# Fitting a minibinder to the helices and strands of GldD

The binder covered a patch of GldD where a few beta strands lay between short helices and loops. Exposed leucines and aromatic rings offered hydrophobic footholds, with lysines and arginines scattered around them. The target was the gliding motility lipoprotein GldD from Polaribacter sp. SA4-12, possibly just one domain of it, and the binder was a 64-residue, three-helix miniprotein.

Target sequence: MIFSCASINQNSIKKDGAFEKLDSLKKTKRIINYSVKIDGKNWLSHNKITPEFGALYYYIKVAGDSVPSNYSTVSINIHSNRVNKGWQKPISIEDYLERFVKLKGKYKDFKNNIIDIKHTRYGKSYLVKFKDIRTYNYTNASFLFFYKNYGYAIEYSALDNYYDVFLSEVEKIVQSFKVEEK

Starting binder: PTDDEREFALEMLLNEILVDYLKPKHHGIFTKADLKRLAQEDADWYNKNYGLDVDADAVIKAFE

Every structure and binding outcome here was computed, and none was measured. Each mutant was built on the best design so far, the incumbent, and compared with it. Substitutions always refer to the binder.

## The first helix and the patch around target L103

Applied to the starting design, F8Y/H26Y was predicted to strongly disfavor binding. Binder F8 had nestled against target N81, Y96, R99 and L103, while binder H26, at the far end of the same helix, had rested on target H46. The mutant had no reliable docked arrangement, so its new contacts could not be read, nor the blame divided between the tyrosines.

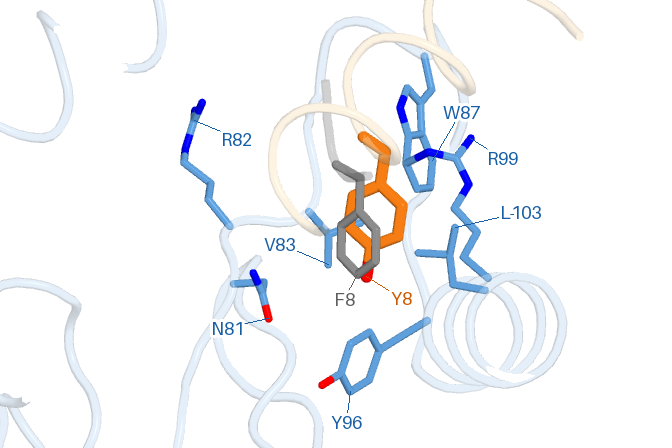
F8Y near target N81, Y96, R99 and L103, with the old side chain in gray, the new one in orange and target residues in blue. Each close-up shows one of several predicted models, with close polar atoms joined by dashes; the description keeps to bonds found in a majority of the models.

M12L came back with lower predicted affinity. The methionine had touched both H79 and L103 on the target, whereas leucine kept only L103. Binder Y46 picked up target K106, but that did not compensate. Methionine's long, flexible chain probably spanned a gap that the shorter, branched leucine could not.

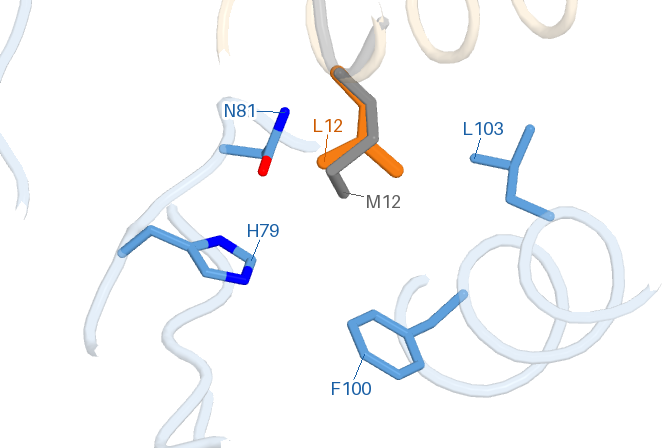
M12L beside target H79, N81, F100 and L103.

If E5D/W45Y was applied, binding was expected to go down. The shorter acid at binder position 5 traded a salt bridge with target K102 for one with R99. Tyrosine at 45 kept the tryptophan's packing against target L103, G105 and K106, but its backbone hydrogen-bond partner was K102 instead of G105. Binder K23 also left target Y57. Even these conservative swaps rearranged the contacts, though neither could be singled out.

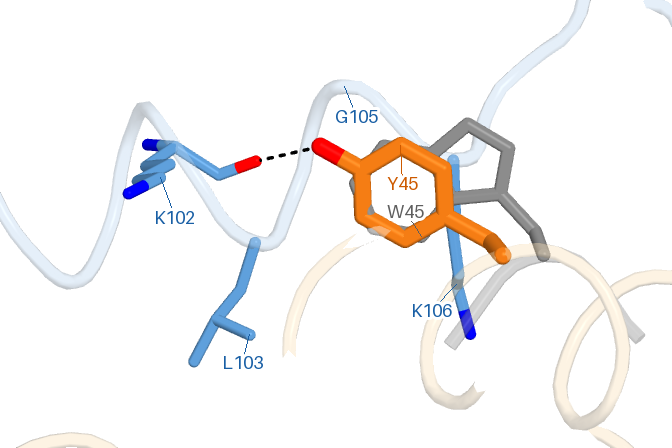
W45Y beside target K102, L103, G105 and K106.

Following E5W, the target was predicted to be bound far worse than by the incumbent. The salt bridge to target K102 gave way to a bulky ring lying across target E98, R99 and K102. The binder shifted, and although its D4 gained a salt bridge with target R99, its M12 lost target H79. A large aromatic seemed a poor match for this charged rim.

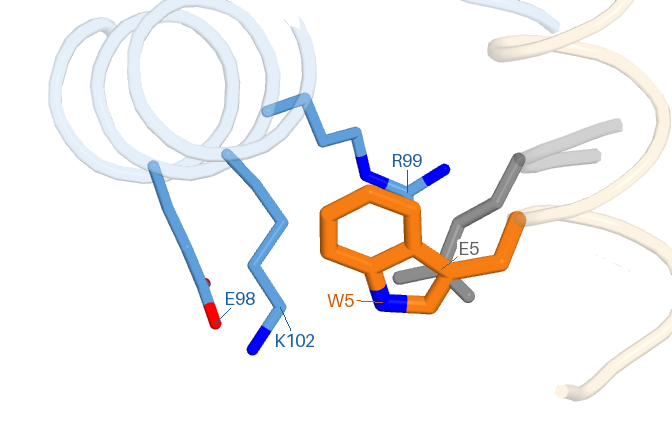
E5W beside target E98, R99 and K102.

The modeled complex suggested that M12I loosened binding. Isoleucine retained target L103 but touched N81 in place of H79, and binder F8 lost its own contact with N81. Like leucine, it preserved the hydrophobic character of position 12 without reaching the histidine, which pointed to shape as the missing ingredient.

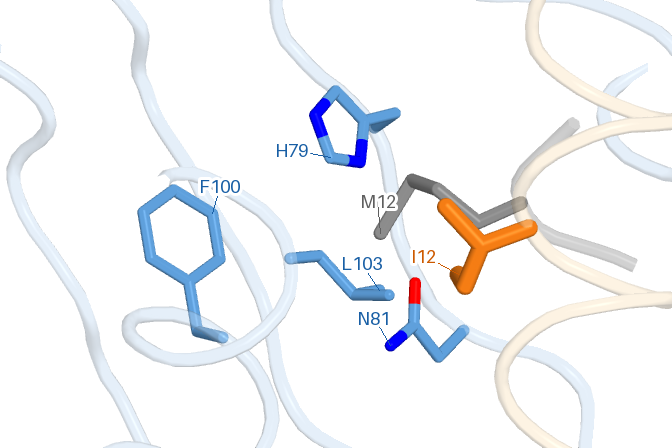
M12I beside target H79, N81, F100 and L103.

## The rim and the aromatic side chains

Applied to the incumbent, K25S/L52R was predicted to disfavor binding heavily. Binder K25 had sat near target K48, so serine removed a possible repulsion, while binder L52 had made no consistent contact with the target. Yet the mutant could not be docked convincingly. Arginine may have disturbed the binder's own packing, but the contacts did not explain the result.

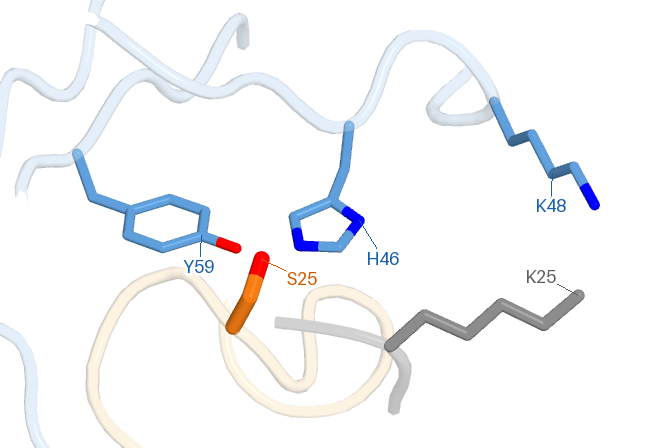
K25S, laid onto the earlier design's pose, near target H46, K48 and Y59.

For W45Q, predicted affinity fell sharply. The tryptophan had covered target L103, G105 and K106 and hydrogen-bonded to the G105 backbone. Glutamine kept only the packing against K106. A glycine leaves the backbone exposed for a flat ring to lie on, and a slim polar side chain apparently could not replace that cover.

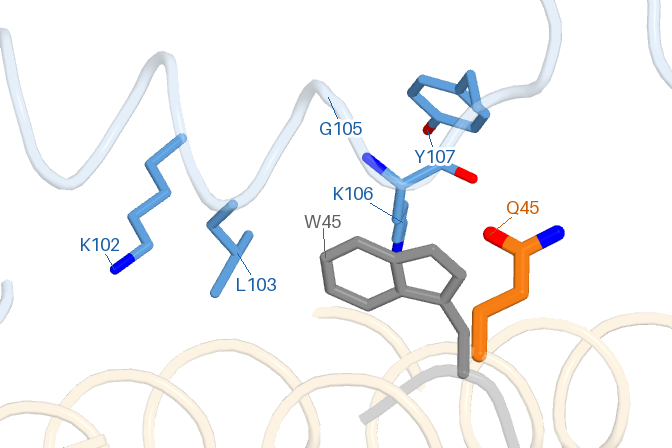
W45Q beside target K102, L103, G105, K106 and Y107.

If F8Y was made alone, binding was expected to decline. Tyrosine kept target R99 and L103, but exchanged N81 and Y96 for W87. The binder moved, separating its M12 from target H79 and its K23 from target Y57. The added hydroxyl probably did not fit where the phenylalanine ring had sat. The loss was smaller than with F8Y/H26Y, suggesting that H26Y had added to the earlier damage.

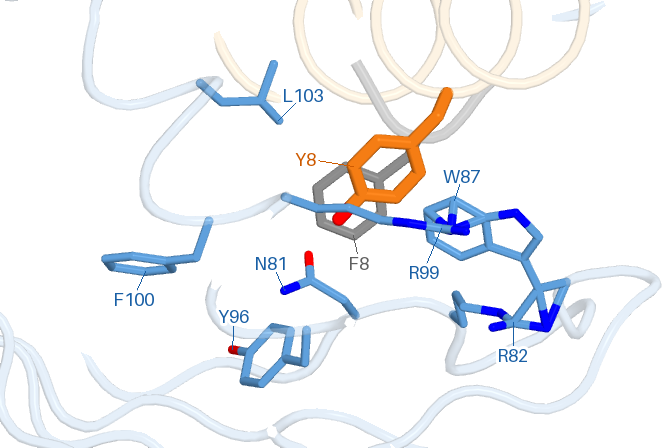
F8Y among target N81, W87, Y96, R99 and L103.

Following I29H/Y50K, the target was predicted to be held less well. Binder position 29 only grazed target N70 with either side chain. At 50, lysine kept the tyrosine's contact with target L103 and added K102, bringing two positive groups close, which may have been unfavorable. The binder shifted, gaining a hydrogen bond from its N15 to target H79 but losing the packing of its M12, K23 and H26.

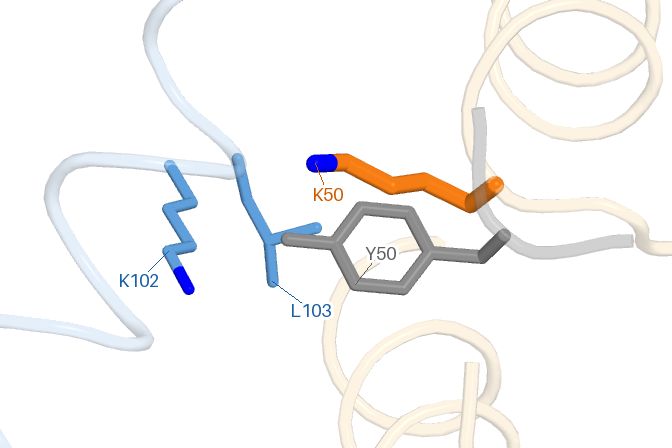
Y50K beside target K102 and L103.

The model suggested that L10I/H26K weakened binding. Binder L10 had touched target A18 and K21, and isoleucine kept only K21. Lysine at 26 still lay against target H46, while binder D42 stopped packing against target K106. Either the altered branching at 10 or the new positive charge at 26 could have been responsible.

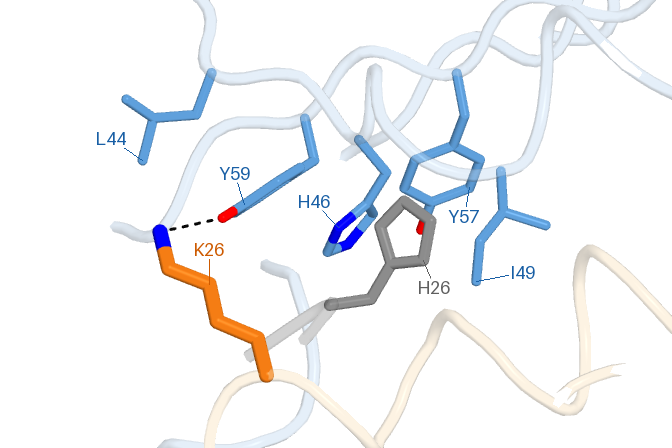
H26K near target H46, I49, Y57 and Y59.

## The target's strands and neighboring loops

Applied to the incumbent, H27N/L38E was predicted to favor binding, and this mutant became the new incumbent. Binder H27 had brushed target Y59, S69 and N70, and asparagine brushed only S69. Binder L38 had packed against target R134 and T135, whereas glutamate found no stable partner. Elsewhere, binder A9 gained target L103 and binder L22 gained target Y57. The substituted residues' own contacts did not explain the gain, which may have come from slightly different seating of the first helix.

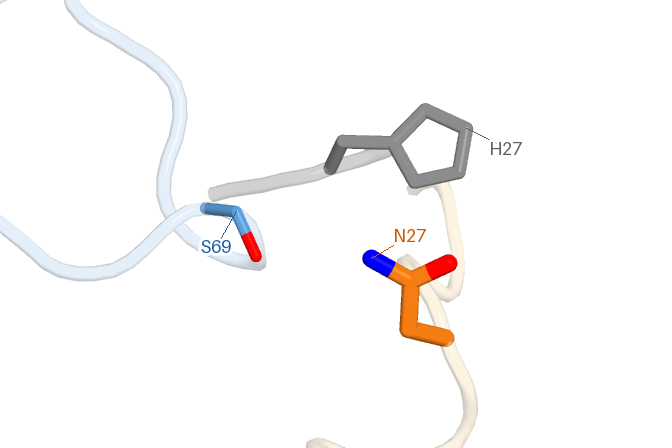
H27N near target S69, with the old binder laid onto the new pose.

On this background, M12I showed a steep drop in predicted affinity. Methionine had been touching target H79, F100 and L103, while isoleucine again met only N81 and L103. The binder shifted, its D4 lost both target N84 and a hydrogen bond to the G86 backbone, and its W45 came off target L103. Position 12 appeared to help seat both of the first two helices.

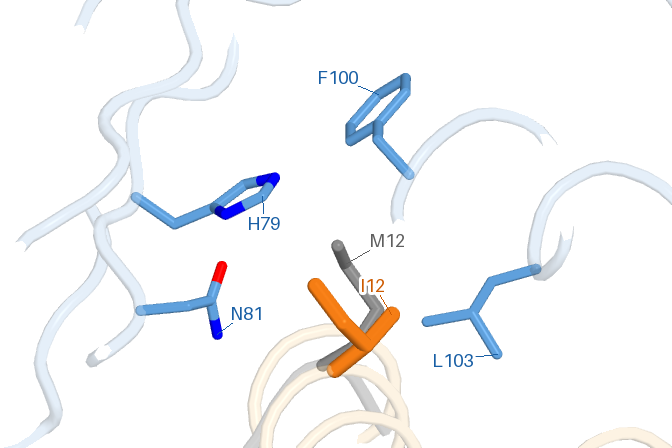
M12I beside target H79, N81, F100 and L103.

If L22M was added to the binder, binding was expected to weaken. The leucine had fitted against target K48, A55 and Y57, but methionine touched only I49. Here the compact, branched side chain seemed the better fit, the reverse of the preference at position 12.

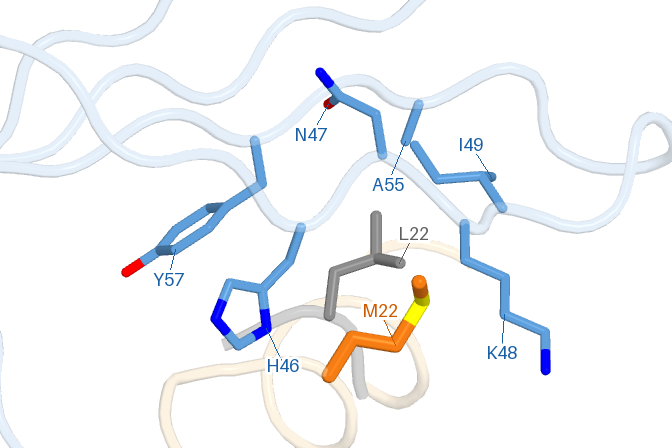
Binder L22M near target K48, I49, A55 and Y57.

Following W45V, predicted binding was much weaker than the incumbent's. Valine gave up the tryptophan's packing on target L103 and G105 and scarcely reached K106. Binder A9 and L22 also lost target L103 and Y57, respectively. With both polar glutamine and nonpolar valine faring badly, this site seemed to need a broad ring.

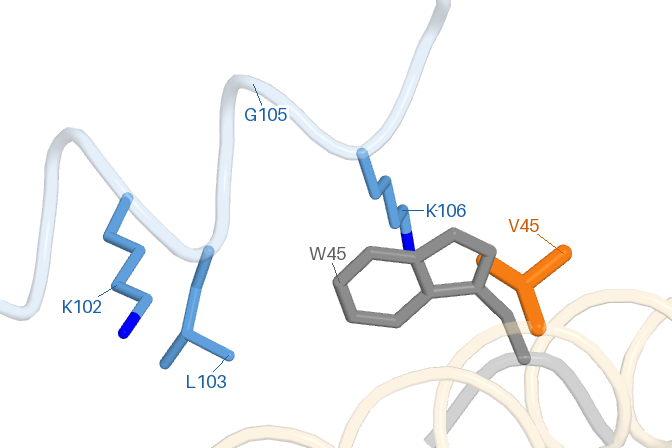
W45V beside target K102, L103, G105 and K106.

The modeled complex suggested that P24Y greatly tightened binding, and it joined H27N/L38E in the incumbent. Proline had just grazed target N70, and tyrosine made no lasting target contact. However, the binder moved: its N27 met target S72, and its I29 left target N70 to pack against Y136 and hydrogen-bond to it through the binder's backbone. Proline constrains a helix and lacks a backbone NH, so replacing it may have let the helix end and following loop settle differently. The benefit looked indirect.

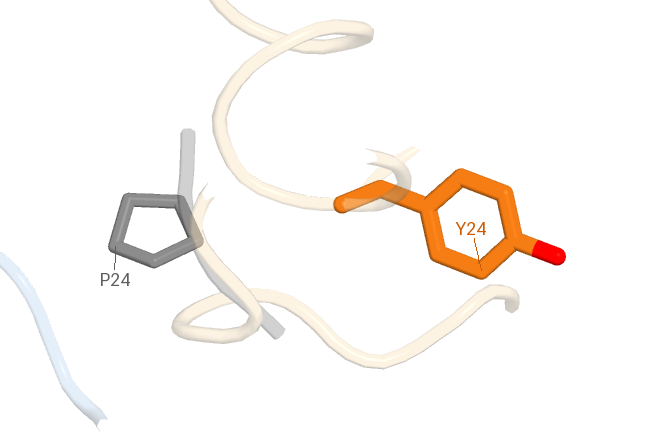
P24Y, with the old binder laid onto the new pose and no target residue close enough to be drawn.

Applied to this incumbent, K23L/I29R was predicted to disfavor binding strongly. Leucine packed against target Y57, which the lysine had only skimmed. Arginine lay against target S69 and N70, and the isoleucine's packing and backbone hydrogen bond with Y136 vanished. Binder N27 lost target S72, and binder F30 lost target T135 and Y136. Displacement of the binder's loop was a plausible cause, though neither substitution was tested alone.

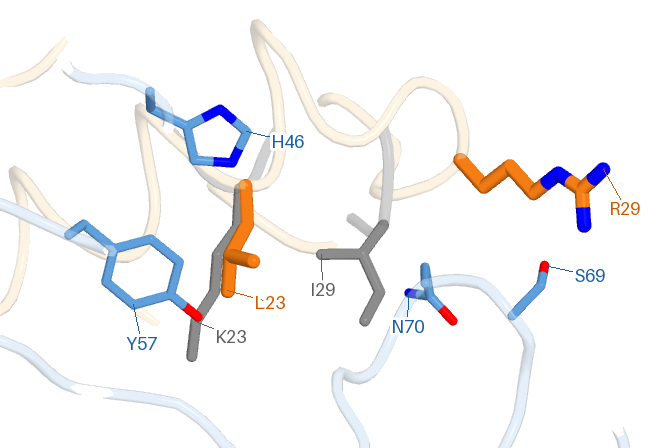
I29R and K23L near target H46, Y57, S69 and N70, with the old binder laid onto the new pose.

## The second and third helices

E38V left predicted affinity about level, and the incumbent kept its glutamate. By then, binder E38 formed a salt bridge with target R134 and a hydrogen bond with T135, but also sat near the negative D132. Valine simply packed against R134, while binder D34 and R37 found new hydrogen bonds to target Y136 and the R134 backbone. Relief of the repulsion and these new bonds may have offset the lost polar contacts.

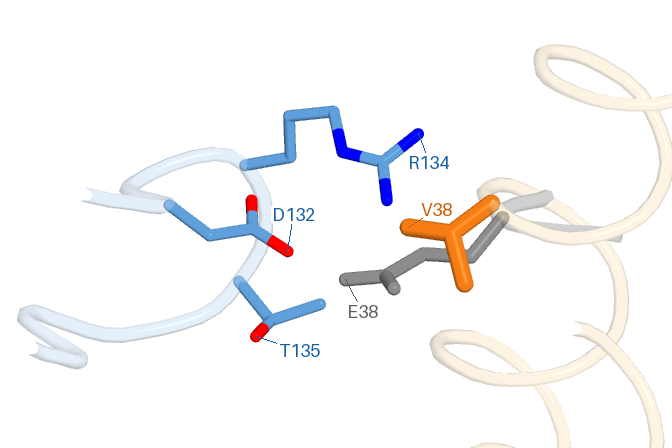
E38V beside target D132, R134 and T135.

If Y50W/F63R was applied, binding was expected to fall a long way. Tryptophan kept the tyrosine's contact with target L103 and added K102. Arginine kept target F53 and formed a salt bridge with E52, but lost the phenylalanine's contact with target L22. The binder shifted, pulling its E7, L10 and E11 off target K21. Extra bulk at 50 or charge at the hydrophobic position 63 could have unseated it.

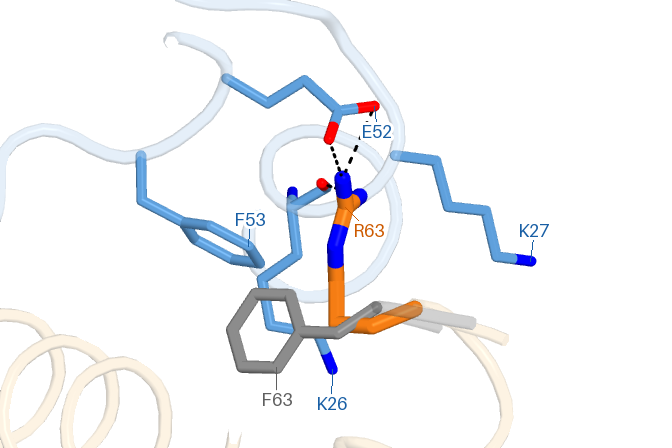
F63R near target K26, K27, E52 and F53, with the old binder laid onto the new pose.

## What the GldD surface asked of a binder

The best design overall carried P24Y/H27N/L38E. It was predicted to bind far better than the starting design, with a confidently modeled interface.

Final binder: PTDDEREFALEMLLNEILVDYLKYKHNGIFTKADLKREAQEDADWYNKNYGLDVDADAVIKAFE

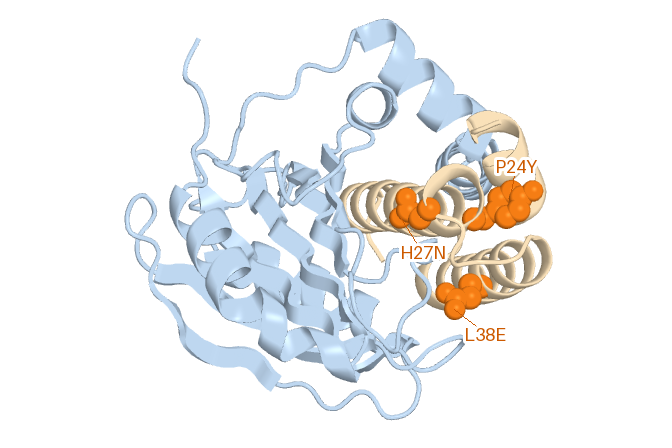
The whole final complex, with the target in pale blue, the binder in pale orange and side chains that differ from the start as orange spheres.

The predictions favored a hydrophobic cluster around target L103, built from binder F8, M12, W45, Y46 and Y50. Single substitutions supported phenylalanine at 8, a long, flexible methionine reaching target H79 at 12, and a broad tryptophan ring at 45. Farther along, they favored leucine at binder position 22, against target Y57, and tyrosine over proline at 24, probably because it let binder I29 and F30 settle against target Y136.

Around this core, binder acids met the target's positive residues: E7 and E11 paired with K21, E16 with K104 and K106, and E41 and D42 with R134. These pairs were not tested individually. Binder position 38 accepted glutamate or valine about equally.

The predictions argued against branched residues at binder position 12, small ones at 45, a hydroxyl at 8, methionine at 22 and tryptophan on the charged rim at 5. Positive residues at 26, 29, 50, 52 and 63 also appeared in mutants with weaker predicted binding, but always alongside another substitution, so that caution was less certain.